The target is the GIY-YIG domain-containing protein from Spirochaeta thermophila.

Target sequence: MLAWYTWRPVDGIPSHRLPDTPSVYRLRLVDGTGRPVPIPRFLGIDEEGILHVGRARSIRRRLLRFHEALRRRRARHAEGKLAFFLLKNVEAFARRIEEGEWAIQYTYVCLTSPSEAKRQEEWLLKCYFKRYGELPPLNRELPHGMVRWQDLSCEGEERAQ

Starting minibinder: MKEVEEKLEKLRKVVRKVQKALKKGDKEKVEEALKEAKKLLKEFRKLVNNSKSSDEEFIFLMKFMLVNAENVIGDLEIFRDETFS

Here is the predicted structure of the unmutated complex.
């Protein structure tokens, strides 16, 4: 069972004093009141608004890079910098983020090793995929351990005896 | 547009059939349902790409669903190949 930190805005990452530890992390979409924005998935609605599940050898460095990448895209793009970040799949989401109606938050769990972060990332992605039939919008490819249907078991939700 | 939404829902139902057949290990049902899913995907793609609706949010959502559907069916083909190889 993962002990997630409180969700925090990605815009504040430089000041958040993140640890230099292996971690698994999530990004989510929220509205102006801080509530998750539901994301349509092919087989259901992700009411938690999860944009991405990832892992890091250092959560501090990973999230600082993410923040800088978003800042650069915002600075380079006249009509809405996050539109290019999300261009293929979530154009309406990008527009609302750039207009200030929606925001991105992150959370993470510090783990003891990069290998554990990889296992937890794969676990979270398997559970998400089982529920919605696809990965979060900003994840690109199935993890290597997820190419057979049996490999998609999510033990924490249900177990056959 | 009502026609686009109906096609999407038919496609969802067939994708669920593929998943159920994969869970049961029923190769013949997987192949049959995947063939149907790919046919519906072509029809859905055509409807989305040819839509003349003035509702920009609806068109964007349907284009988003089309991308989702293409990824879902591609992944199901990988599962078919790896499960029954």
């Amino acid at each position: 069972m993962l002990a997630w930190y409180t969700w925090r805005p990605v815009d504040g990452i430089p000041s958040h004093r993140l640890p230099d530890t292996p971690s698994v992390y999530r990004l989510r979409l929220v509205d102006g009141t801080g509530r998750p924005v539901p994301i349509p998935r092919f087989l259901g609605i992700d009411e938690e608004g999860i944009l991405h599940v990832g892992r890091a050898r250092s959560i501090r460095r990973r999230l600082l890079r993410f923040h800088e990448a978003l800042r650069r895209r915002r600075a380079r793009h006249a009509e809405g910098k996050l539109a290019f970040f999300l261009l293929k799949n979530v154009e309406a989401f990008a527009r609302r983020i750039e207009e200030g109606e929606w925001a991105i938050q992150y959370t993470y769990v510090c783990l003891t090793s990069p290998s554990e972060a990889k296992r937890q990332e794969e676990w979270l992605l398997k559970c998400y995929f089982k529920r919605y039939g696809e990965l979060p919008p900003l994840n690109r490819e199935l993890p290597h351990g997820m190419v057979r249907w049996q490999d998609l078991s999510c033990e924490g939700e249900e177990r056959a005896q | 547009m009502k026609e686009v939404e109906e096609k999407l829902e038919k496609l969802r139902k067939v994708v669920r059939k593929v998943q159920k057949a994969l869970k049961k290990g029923d190769k013949e049902k997987v192949e049959e349902a995947l063939k149907e899913a790919k046919k519906l995907l072509k029809e859905f793609r055509k409807l989305v790409n040819n839509s003349k609706s003035s509702d920009e949010e609806f068109i964007f959502l349907m284009k988003f669903m089309l991308v989702n559907a293409e990824n879902v069916i591609g992944d199901l083909e990988i599962f078919r190949d790896e499960t029954f190889s």

All structures and changes in binding described here were computed, and none was measured.

The first round made the replacement F79->I in the binder's third helix, where the phenylalanine lay against the target's F129, L142, M146, V147, R148, W149 and L152. The variant was predicted to bind better and became the current lead. Isoleucine kept only F129, L142 and W149, while the binder's I78 reached the target's V147. A smaller hydrophobic side chain may have let the helix settle more comfortably.

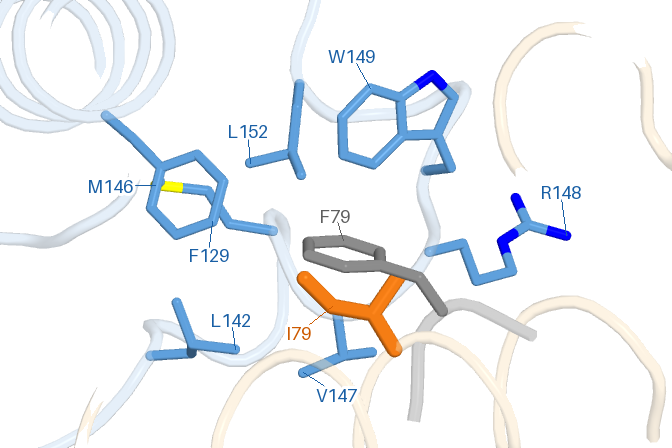
F79->I beside the target's F129, L142 and W149, with the old side chain gray, the new one orange and target residues blue. The close-ups each come from a single predicted structure, whose polar contacts are dashed; only those that persist from model to model count as bonds in the text.

Next came R12->K, in the first helix, with V72->L. The arginine had touched the target's F42 and L43 and hydrogen-bonded to the F42 backbone, and the valine had touched F42 and E134. The pair seemed favorable to predicted binding and was carried forward. Lysine kept only the packing on F42, but leucine added F129, and the binder's Q19 gained a hydrogen bond to the target's G133 backbone. Leucine's longer reach is a plausible explanation, though neither replacement was tried alone.

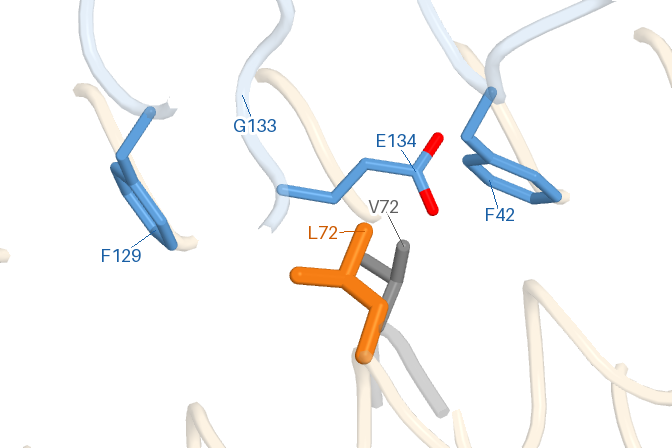
V72->L with the target's F42, F129, G133 and E134.

Round three combined N68->T and L72->F. The asparagine had hydrogen-bonded to the target's R41, and the leucine had rested on F42, F129 and E134. In predicted binding, the result was far inferior to the current lead. The binder could no longer be placed reliably on the target. Threonine may have been too short for the hydrogen bond, or phenylalanine too bulky for its site.

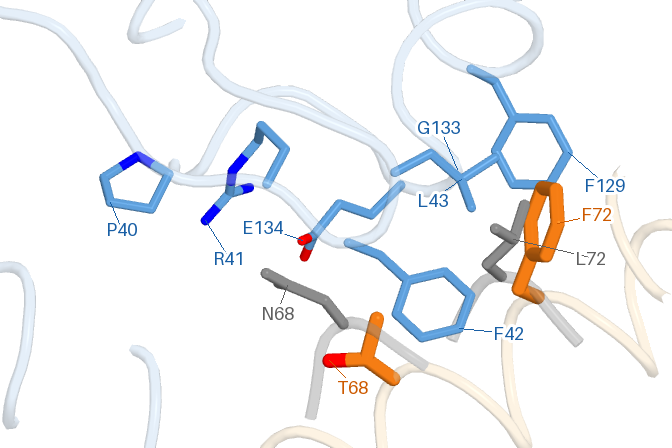
L72->F and N68->T near the target's R41, F42, F129 and E134.

F60->Y added a hydroxyl to a ring that touched the target's V90, A92, F93 and W102. With it in place, the modelled target was engaged about as well as before, and the lead stood. Tyrosine retained only A92, so the contacts do not explain the even result.

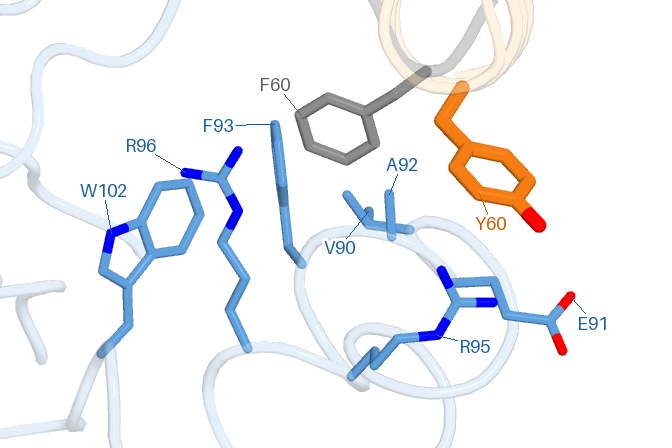
F60->Y with the target's V90, A92, F93 and W102.

Round five paired F64->R with L72->H. F64 had covered the target's I39, P40 and P137, while L72 sat on F42, F129 and E134. This variant probably bound about equally, by prediction, and was not kept. The binder shifted, leaving R64 just grazing the target's N89, while H72 touched F42 and F129 and hydrogen-bonded to the G133 backbone. New bonds from the binder's R16 to the target's K130 and R131 backbone may have offset the losses.

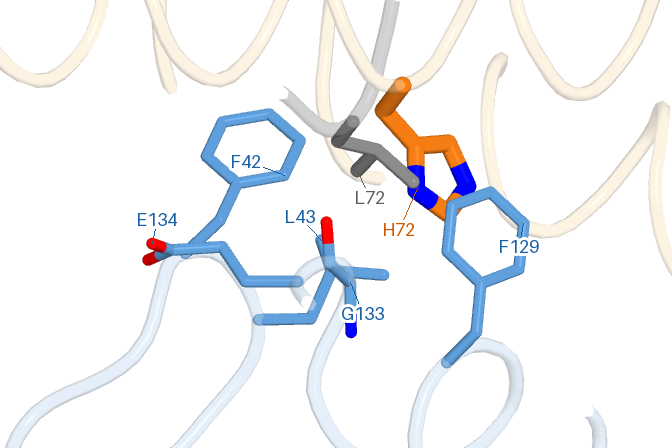
L72->H among the target's F42, F129, G133 and E134.

R16->K and L61->M changed residues that leaned on the target's L43 and P40, respectively. Together they seemed inconsequential for computed binding, so the lead stayed. Both new side chains kept the same partners, as might be expected when charge and hydrophobic character are conserved.

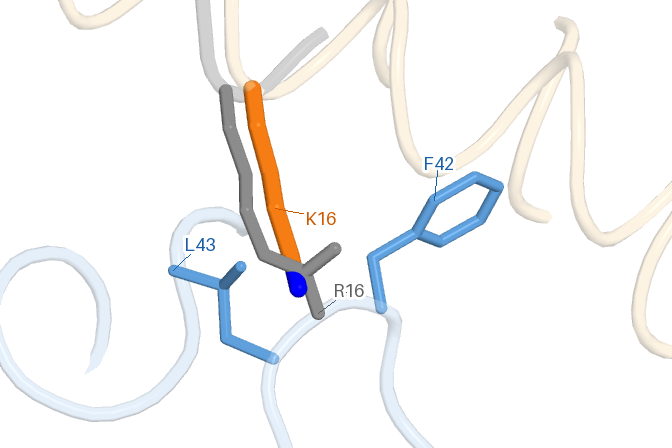
R16->K beside the target's F42 and L43.

K23->Y replaced a lysine lying against the target's W149. It presumably made the binder far inferior to the current lead, going by the prediction. Tyrosine hardly reached W149, and the binder's N71, L72 and I78 lost their hold on the target's R140, F129 and L142, respectively. A rigid ring perhaps could not follow the tryptophan's surface as a flexible chain had.

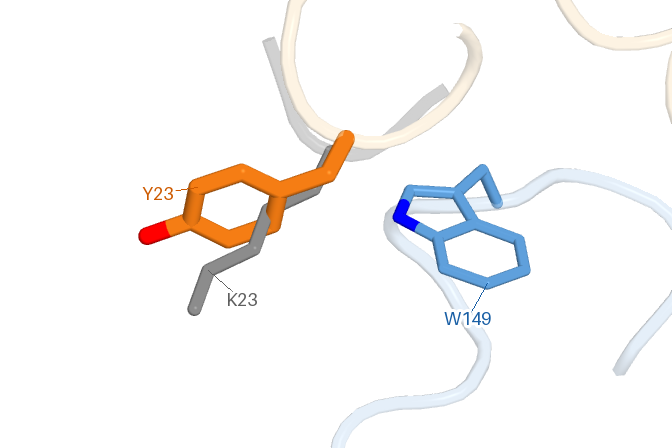
K23->Y next to the target's W149.

Q19->I exchanged a glutamine that touched the target's W149 and hydrogen-bonded to its G133 backbone. The target was predicted to be engaged far worse than by the current lead. Isoleucine only brushed L43 and W149, and its side chain cannot form hydrogen bonds. The position likely needed both glutamine's reach and its polar tip.

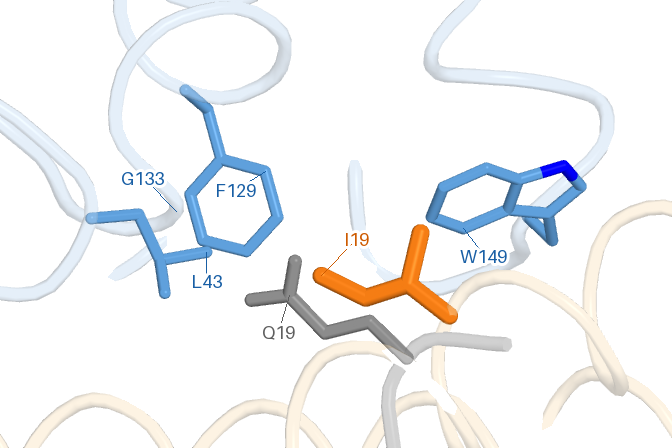
Q19->I with the target's L43, G133 and W149.

Round nine introduced K12->F and M65->W. The lysine had touched the target's F42, and the methionine P40 and F42. The variant was predicted to bind worse and was dropped. Both rings kept those partners and tryptophan added R41, but the binder's L61 and N71 came away from the target's P40 and R140. The extra bulk may have propped the surfaces apart.

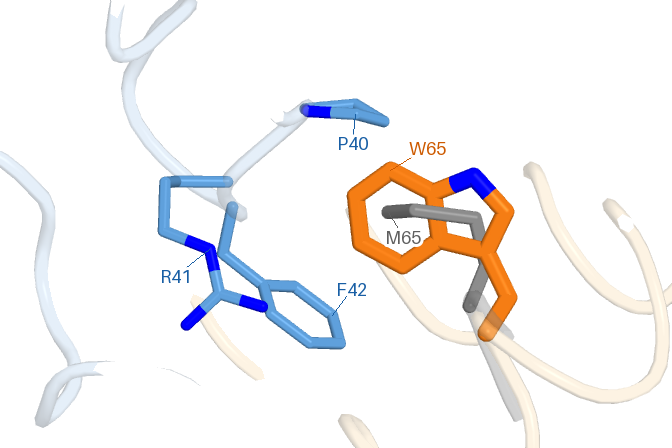
M65->W against the target's P40, R41 and F42.

E82->K reversed the charge of a residue resting on the target's V147. It appeared to make little difference to predicted binding and was not adopted. Lysine touched V147 too, suggesting that this contact depended on the side chain's carbon stem more than its charge.

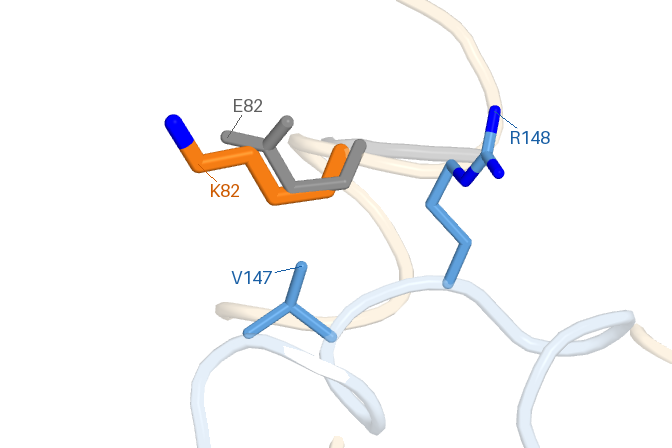
E82->K near the target's V147 and R148.

Round eleven tried L72->R with I79->L. L72 had contacted the target's F42, F129 and E134, and I79 its L142 and W149. The computed binding was far inferior to the current lead's, and no dependable placement emerged. Pushing a long, charged side chain between the target's phenylalanines was a likely cost, although a contribution from L79 could not be excluded.

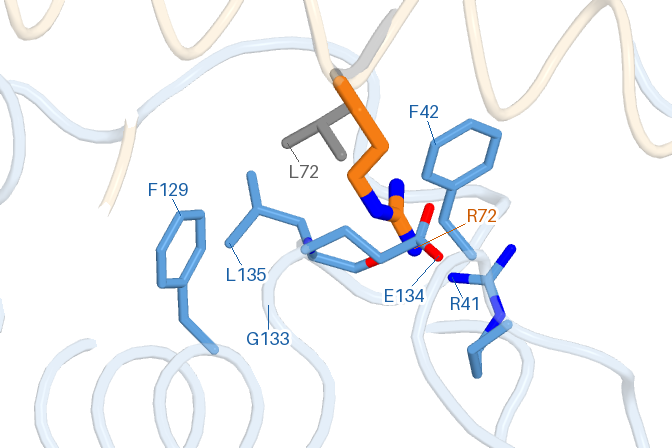
L72->R near the target's F42, F129 and E134, with the variant laid onto the earlier design's pose.

K12->R and V67->D followed. The lysine had touched the target's F42, and the valine its F85. With both in place, the target was engaged better in the prediction, and this became the current lead. The restored arginine regained L43 and its hydrogen bond to the F42 backbone, while aspartate formed a salt bridge with the target's R140. Either polar link, or both, could have supplied the gain.

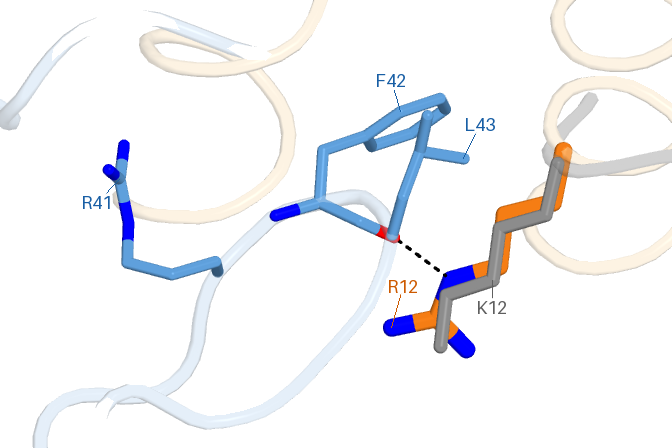
K12->R beside the target's R41, F42 and L43.

E57->Q neutralized a glutamate that formed a salt bridge with the target's R96. The variant was expected to bind about equally, and the lead was unchanged. Glutamine made only glancing contact with R96, so that bridge apparently contributed little.

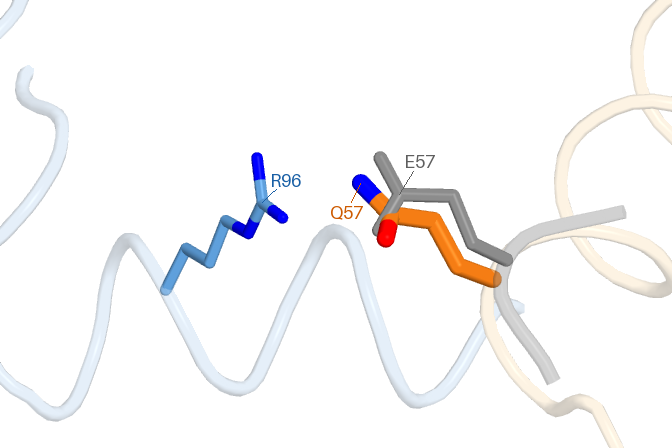
E57->Q with the target's R96.

Round fourteen combined L61->K and D75->N, whose original side chains touched the target's P40 and L142, respectively. The pair seemed unfavorable to predicted binding and was set aside. Asparagine kept L142 and added a hydrogen bond to the R140 backbone, but lysine found no lasting partner. Losing the hydrophobic cover on P40, which methionine had preserved, may have outweighed the new bond.

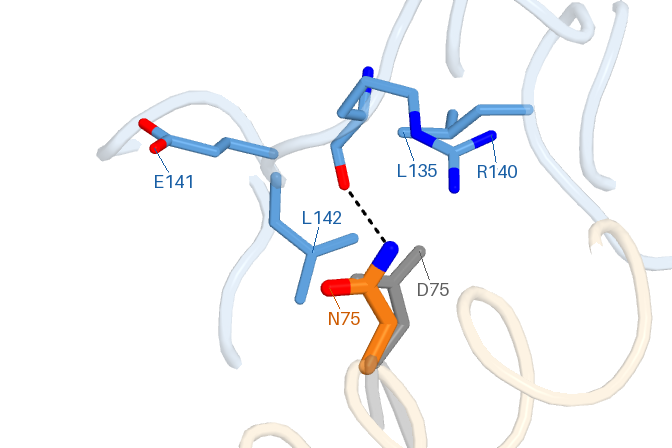
D75->N near the target's L135, R140 and L142.

E57->L and F60->L altered the glutamate paired with the target's R96 and the ring on its V90, A92 and F93. They presumably left the binder inferior to the current lead, as modelled. L57 scarcely met R96, and L60 touched only E91 and A92. Since losing the salt bridge had been tolerated, the missing ring is a reasonable suspect, though leucine at 57 may also have hurt.

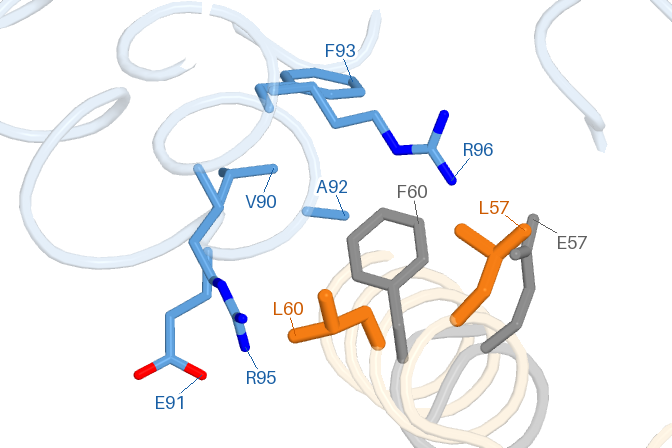
F60->L and E57->L with the target's V90, A92, F93 and R96.

The best design overall came from round twelve. It carried V67->D, V72->L and F79->I, with R12 restored, and was predicted to bind far better than the start, with a confidently modelled interface.

Final sequence: MKEVEEKLEKLRKVVRKVQKALKKGDKEKVEEALKEAKKLLKEFRKLVNNSKSSDEEFIFLMKFMLDNAENLIGDLEIIRDETFS

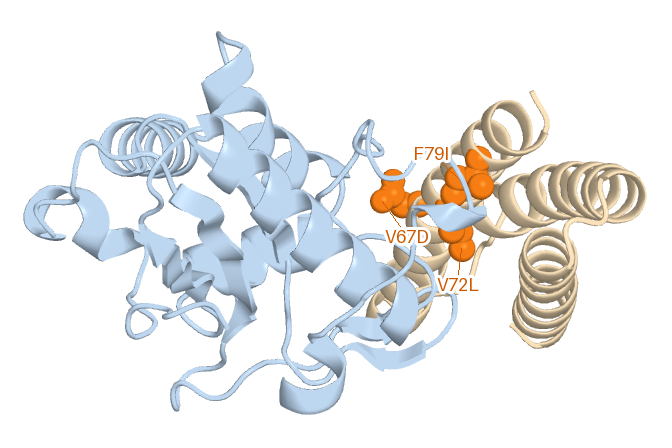
The final complex, with the target pale blue, the binder pale orange and side chains that differ from the start as orange spheres.

The predictions favored a hydrophobic face on the binder's third helix, built from moderately sized side chains. Leucine at 72 lay on the target's L43, F129 and E134, isoleucine at 79 on L142, V147 and W149, and leucine or methionine at 61 on P40. An aromatic ring appeared to suit 60, near the target's A92, while the binder's F64 covered I39, P40 and P137. From the first helix, L8, L11 and V15 met the target's F42, and flexible K23 lay along W149.

Around that face, the predictions favored well-placed polar groups: the binder's Q19 and R12 bonded to the target's G133 and F42 backbone, N68 to R41, and D67 to R140. Charge seemed to matter little at 57 and 82. The clearest replacements to avoid were isoleucine at 19 and tyrosine at 23. Added bulk at 12 and 65, phenylalanine or arginine at 72, and lysine at 61 also looked risky, though each was seen only alongside another replacement.